Reading mutations in an antibody against the UvrC GIY-YIG domain

The target is the GIY-YIG domain of UvrABC system protein C from Limosilactobacillus reuteri: DKPGCYLMKNINDQIIYVGKAKNLKNRVRSYFKSSHTGKVAKMVSEVADFETIVTSTNKESFLLEITLIQKHQPYFNI

The starting antibody Fv, with VH and VL each numbered sequentially: VH: QVQLVQSGAEVKKPGASVKVSCKASGYTFEFMSIHWVRQAPGQGLEWMGYISPMWSPTKYNEKFRGKATMTSDTSASTAYMELSSLRSDDTAVYYCARRMLNHNSFAYWGQGTTVTVSS VL: DIVMTQSPSTLSASVGDRVTITCKASQDVGNYLAWYQQKPGKAPKLLISDATKLQSGVPSRFSGSGSGTEFTLTISSLQPDDFATYFCQQLKTLPPTFGQGTKLEIK

Nothing here is measured; all structures and outcomes are computed predictions.

Does VH W55L + VL L91S make the starting design a better binder?

Prediction: No, a worse one. The mutations shrink an aromatic side chain in CDR-H2 and replace a hydrophobic one in CDR-L3 with serine. Neither design is placed reliably on the target, so contacts cannot explain the difference. The start remains the current lead.

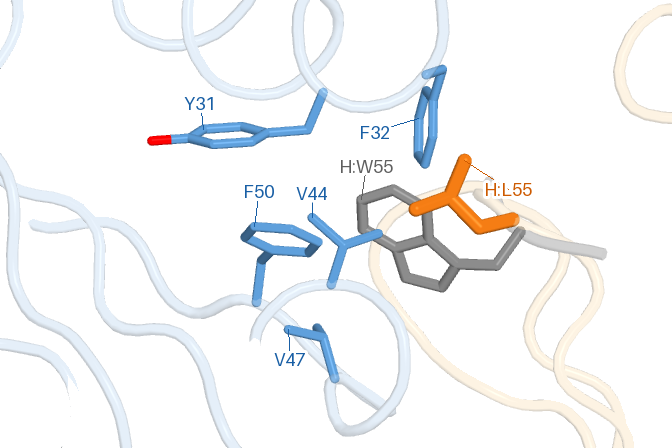
VH W55L, with the old side chain gray, the new one orange, and target Tyr31, Phe32, Val44, Val47 and Phe50 blue. Here and below, any dashes link polar atoms that lie close in one sampled model; the description keeps to bonds found in a majority of the models.

With VH S52L + VL P96R, is binding tightened or loosened?

Prediction: Tightened, by the look of it. A previously uncertain binding mode becomes defined. In CDR-H2, VH Leu52 rests against target Val47, Ala48 and Phe50, a nonpolar patch that plausibly suits leucine better than serine. In CDR-L3, VL Arg96 lies against target Ile11 and hydrogen-bonds to its backbone and to Asn12. Either mutation could be responsible, and both carry forward.

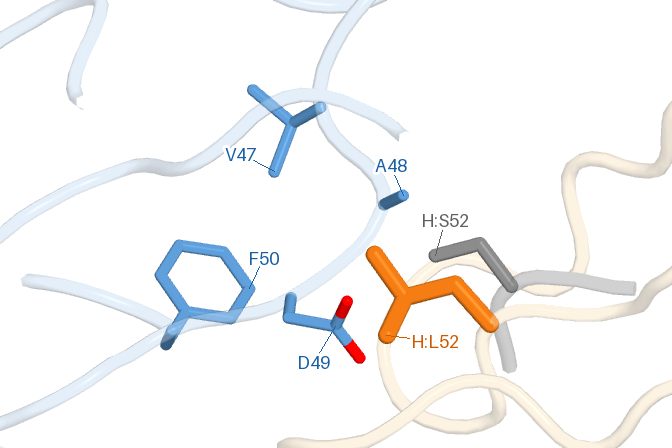
VH S52L with target Val47, Ala48, Asp49 and Phe50.

Does VH H35Y + L52I help or hurt?

Prediction: It hurts badly. In the current lead, VH His35 of CDR-H1 touches target Ile11, and VH Leu52 covers the nonpolar patch. The variant has no dependable placement. A bulkier tyrosine, or isoleucine's branch near the backbone, might spoil the fit, but there are no new contacts to judge by. Neither is kept.

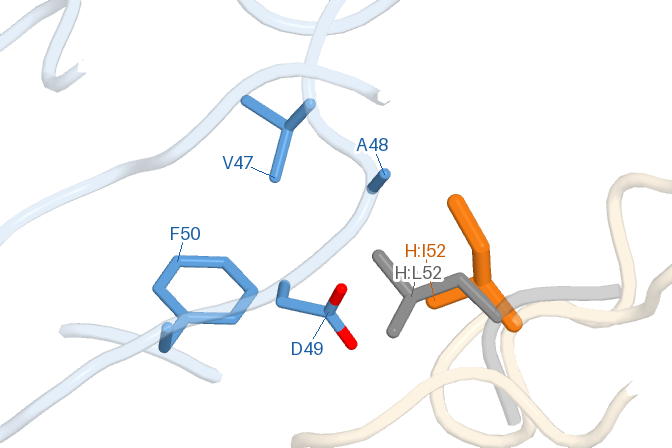
VH L52I with target Val47, Ala48, Asp49 and Phe50.

A colleague expects VH M32K + P57K to bind more poorly than the current lead. Does it?

Prediction: No, it binds far more strongly. In CDR-H1, VH Lys32 retains methionine's packing against target Asp49, adding a hydrogen bond to the Phe50 backbone and a salt bridge to Glu51. In CDR-H2, where proline made no lasting contact, VH Lys57 meets target Ser45 and hydrogen-bonds to the Ser45 and Val47 backbones. VH Lys59 gives up its bond to target Ser45, while VH Glu30 gains a salt bridge to target Lys25. Both lysines seem to supply donors that the old side chains lacked, and both carry forward.

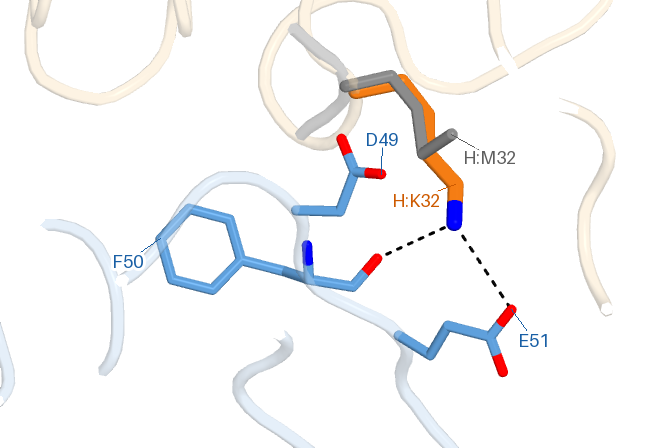
VH M32K with target Asp49, Phe50 and Glu51.

Does VH S33R + L101E reduce binding?

Prediction: No, binding holds about level. In CDR-H1, VH Arg33 preserves serine's hydrogen bonds to target Ala48 and Asp49, adding packing and a salt bridge to Asp49. In CDR-H3, VH Glu101 loses leucine's backbone bond to target Lys9 and only grazes the acidic Asp13 and Glu51. Hydrogen bonds appear elsewhere, but VH Tyr50 and Leu52 lose packing. Gains and losses may cancel, and the current lead stays.

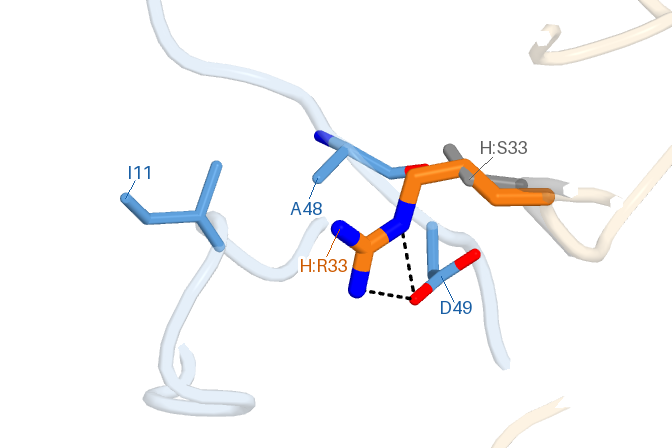
VH S33R with target Ile11, Ala48 and Asp49.

Does VH M54Y + L101K make this antibody a better binder?

Prediction: No, a worse one. In CDR-H2, VH Tyr54 keeps methionine's contacts with target Val28, Arg29 and Phe50 and adds a hydrogen bond to the Lys25 backbone. VH Lys101 pairs with target Glu51, but VH Lys32 loses that partner and sits near the like-charged target Lys9. VH Glu30 also loses salt bridges to target Lys25 and Arg29. The new charge pair may cost more than it brings, and the variant is dropped.

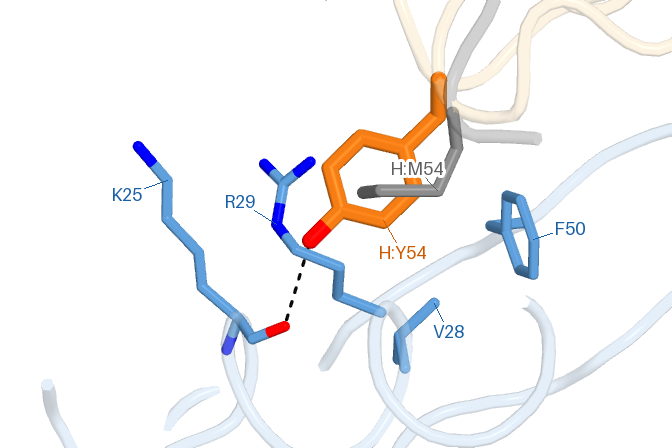
VH M54Y with target Lys25, Val28, Arg29 and Phe50.

With VH H103G + VL L91S, does binding tighten or loosen?

Prediction: It appears to tighten. In CDR-H3, VH Gly103 keeps histidine's backbone hydrogen bond to target Asp13. VL Ser91 bonds through its backbone to target Asn12, which leucine hardly reached. VL Tyr32 now meets target Asn12 and VH Asn104 bonds to the target Ile11 backbone, although VL Arg96 loses its bond to target Asn12. Smaller residues may let the antibody settle closer to this target loop. Both carry forward.

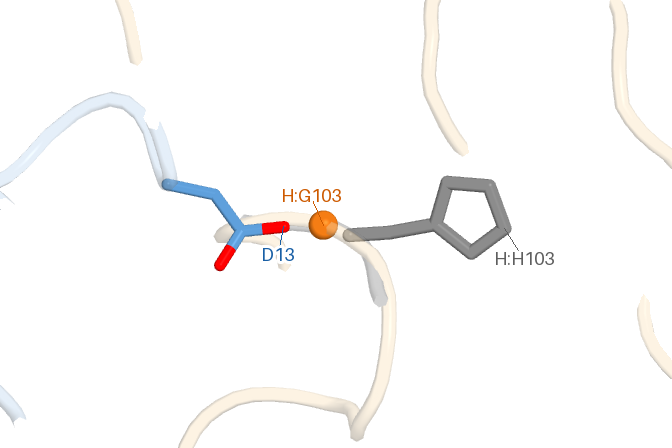
VH H103G with target Asp13.

Does VH N104T help or hurt?

Prediction: It helps slightly. Asparagine at this CDR-H3 position hydrogen-bonds to the target Ile11 backbone and touches Asn12. Threonine gives up the bond but rests against both target Asn12 and Asp13, suggesting that its compact, branched shape fits a little better. This variant becomes the current lead.

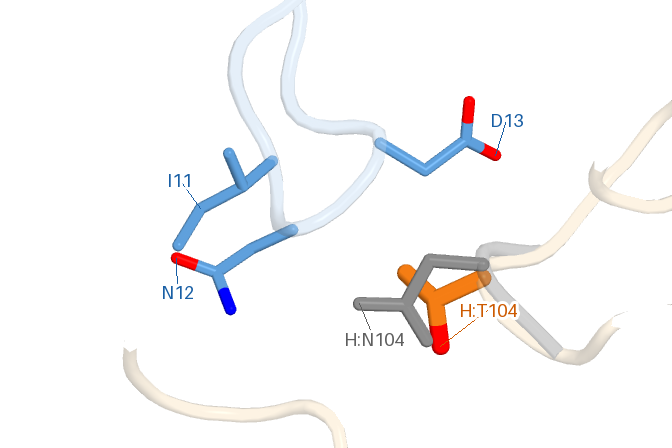
VH N104T with target Ile11, Asn12 and Asp13.

Is it true, as a colleague thinks, that VL S91G binds more poorly than the current lead?

Prediction: No, binding is comparable. The hydrogen bond to target Asn12 uses the antibody backbone and survives with glycine, so the serine hydroxyl seems dispensable. VL Arg96 gains a bond to target Ile11, while VH Lys32 loses one to target Phe50 and VH Thr104 leaves target Asp13. Serine stays.

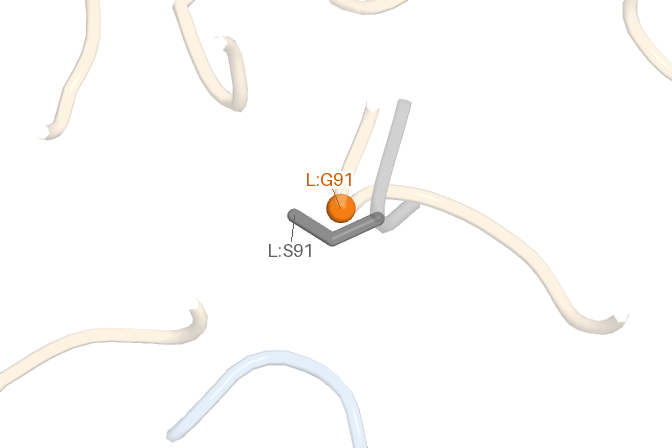
VL S91G, with no target residue near enough to draw.

Does VH M54Q + G103Y reduce binding?

Prediction: Yes, sharply. The more polar VH Gln54 still meets target Val28 and Phe50 but lacks methionine's contact with Arg29. VH Tyr103 keeps the backbone bond to target Asp13, yet VH Thr104 no longer packs there. Poorer nonpolar contact, crowding in CDR-H3 or both could be the cause. Neither mutation is kept.

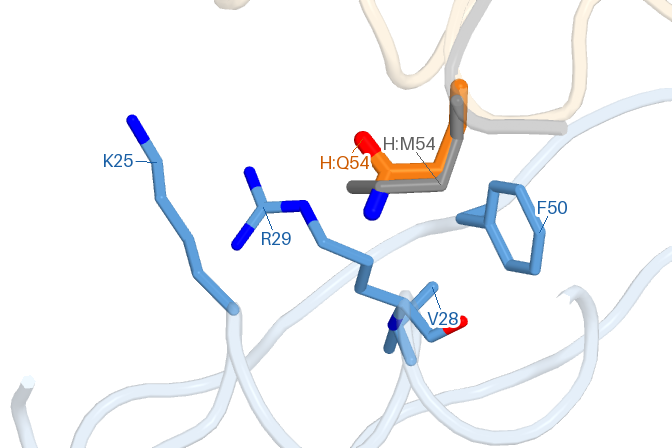
VH M54Q with target Lys25, Val28, Arg29 and Phe50.

Does VH G103K + VL L94M make a better binder?

Prediction: No, a much worse one. VH Lys103 retains the backbone bond to target Asp13 without forming a salt bridge, and in CDR-L3, VL Met94 touches target Ile11 as leucine does. VH Thr104 again slips off target Asp13, while hydrogen bonds form elsewhere. These modest shifts do not explain so large a drop. The current lead is unchanged.

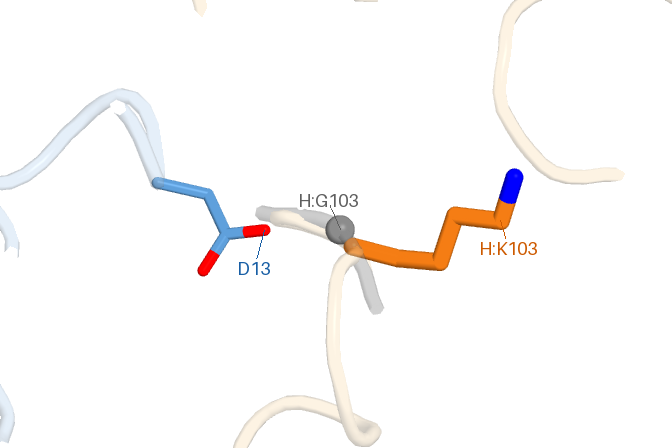
VH G103K with target Asp13.

With VH R99V + VL R96E, is binding tightened or loosened?

Prediction: Loosened, it seems. In CDR-H3, VH Arg99 forms salt bridges with target Asp13 and Asp49, whereas valine merely brushes Asp49. VL Arg96 only skims target Ile11, and glutamate there makes no consistent contact. VH Lys32 also loses its bond to target Phe50. Removing positive charge near an acidic surface is the likely cost, though the mutations' shares cannot be separated. Both arginines stay.

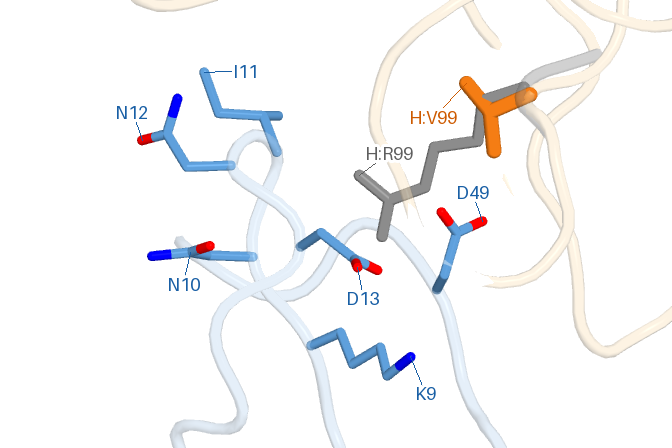
VH R99V with target residues including Ile11, Asp13 and Asp49.

Does VH W55F + L101Y help or hurt?

Prediction: It hurts greatly. VH Trp55 nestles among target Met8, Tyr31, Phe32, Val44, Val47 and Phe50 and hydrogen-bonds to the Val28 backbone. Phenylalanine, smaller and lacking the ring NH, loses that bond and the contacts with target Met8 and Val47. VH Met54 also leaves target Arg29. VH Tyr101, like the leucine it replaces, is marginal to the interface, so losing tryptophan is the likelier cause, though it is not tested alone. The variant is set aside.

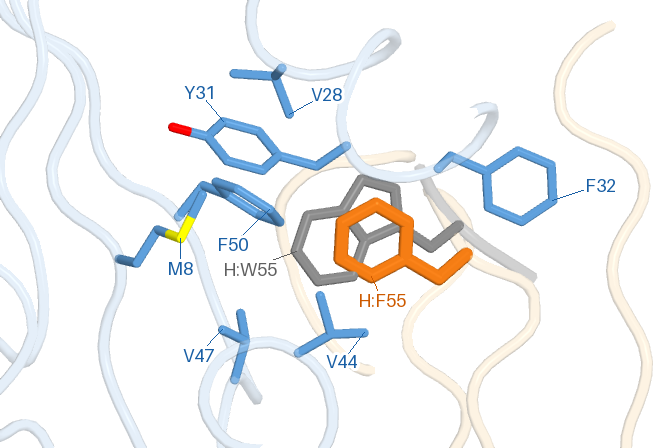
VH W55F with target Met8, Val28, Tyr31, Phe32, Val44, Val47 and Phe50.

A colleague suspects that VH E30S + G103A binds more poorly than the current lead. Is that so?

Prediction: Yes, it binds more weakly. In CDR-H1, VH Ser30 forfeits glutamate's salt bridge to target Lys25 and scarcely reaches Phe50. VH Ala103 keeps the backbone bond to target Asp13, but VH Arg99 and Thr104 lose packing against target Asp49 and Asp13, respectively. Both the missing charge and the added methyl may matter. Neither mutation is kept.

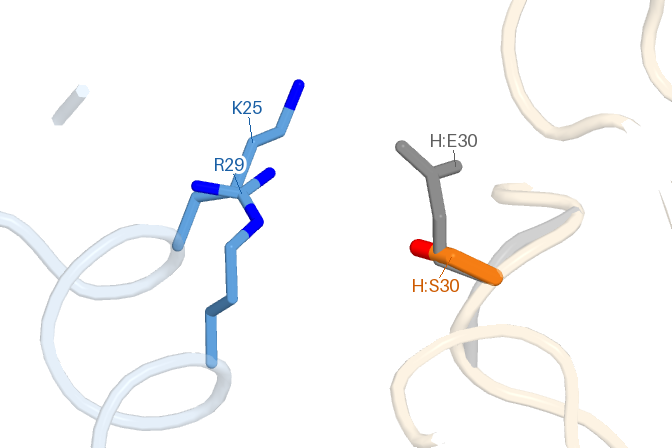
VH E30S with target Lys25 and Arg29.

The best design overall carries VH M32K + S52L + P57K + H103G + N104T and VL L91S + P96R. Its interface is confidently modelled, and it is predicted to bind far better than the start.

Its sequence is: VH: QVQLVQSGAEVKKPGASVKVSCKASGYTFEFKSIHWVRQAPGQGLEWMGYILPMWSKTKYNEKFRGKATMTSDTSASTAYMELSSLRSDDTAVYYCARRMLNGTSFAYWGQGTTVTVSS VL: DIVMTQSPSTLSASVGDRVTITCKASQDVGNYLAWYQQKPGKAPKLLISDATKLQSGVPSRFSGSGSGTEFTLTISSLQPDDFATYFCQQSKTLPRTFGQGTKLEIK

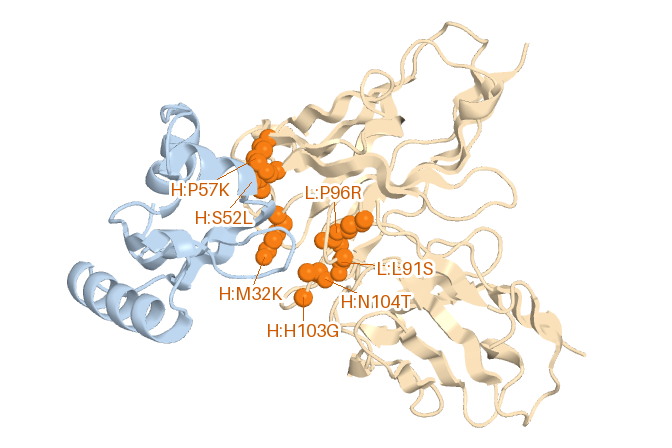
The final complex, with the target pale blue, the antibody pale orange and side chains that differ from the start as orange spheres.

The predictions favor hydrophobic side chains around target Phe50: tryptophan at VH 55, leucine at VH 52 and methionine at VH 54, joined by VH Phe31, which also pairs its backbone with that of target Phe50. Around these, they favor complementary charges, with VH Glu30 facing target Lys25, VH Lys32 beside target Asp49, and VH Arg99 bridging target Asp13 and Asp49. VH Lys57 and Ser33 supply hydrogen bonds to the target backbone. Along the target loop from Ile11 to Asp13, they favor glycine at VH 103, threonine at VH 104 and a small residue at VL 91, with VL Tyr32 and Leu94 adding packing.

The predictions disfavor shrinking VH Trp55, enlarging VH Gly103, removing paired charges, or adding a charge that competes for an existing partner. Those changes all occur alongside a second mutation, so each warning is an inference.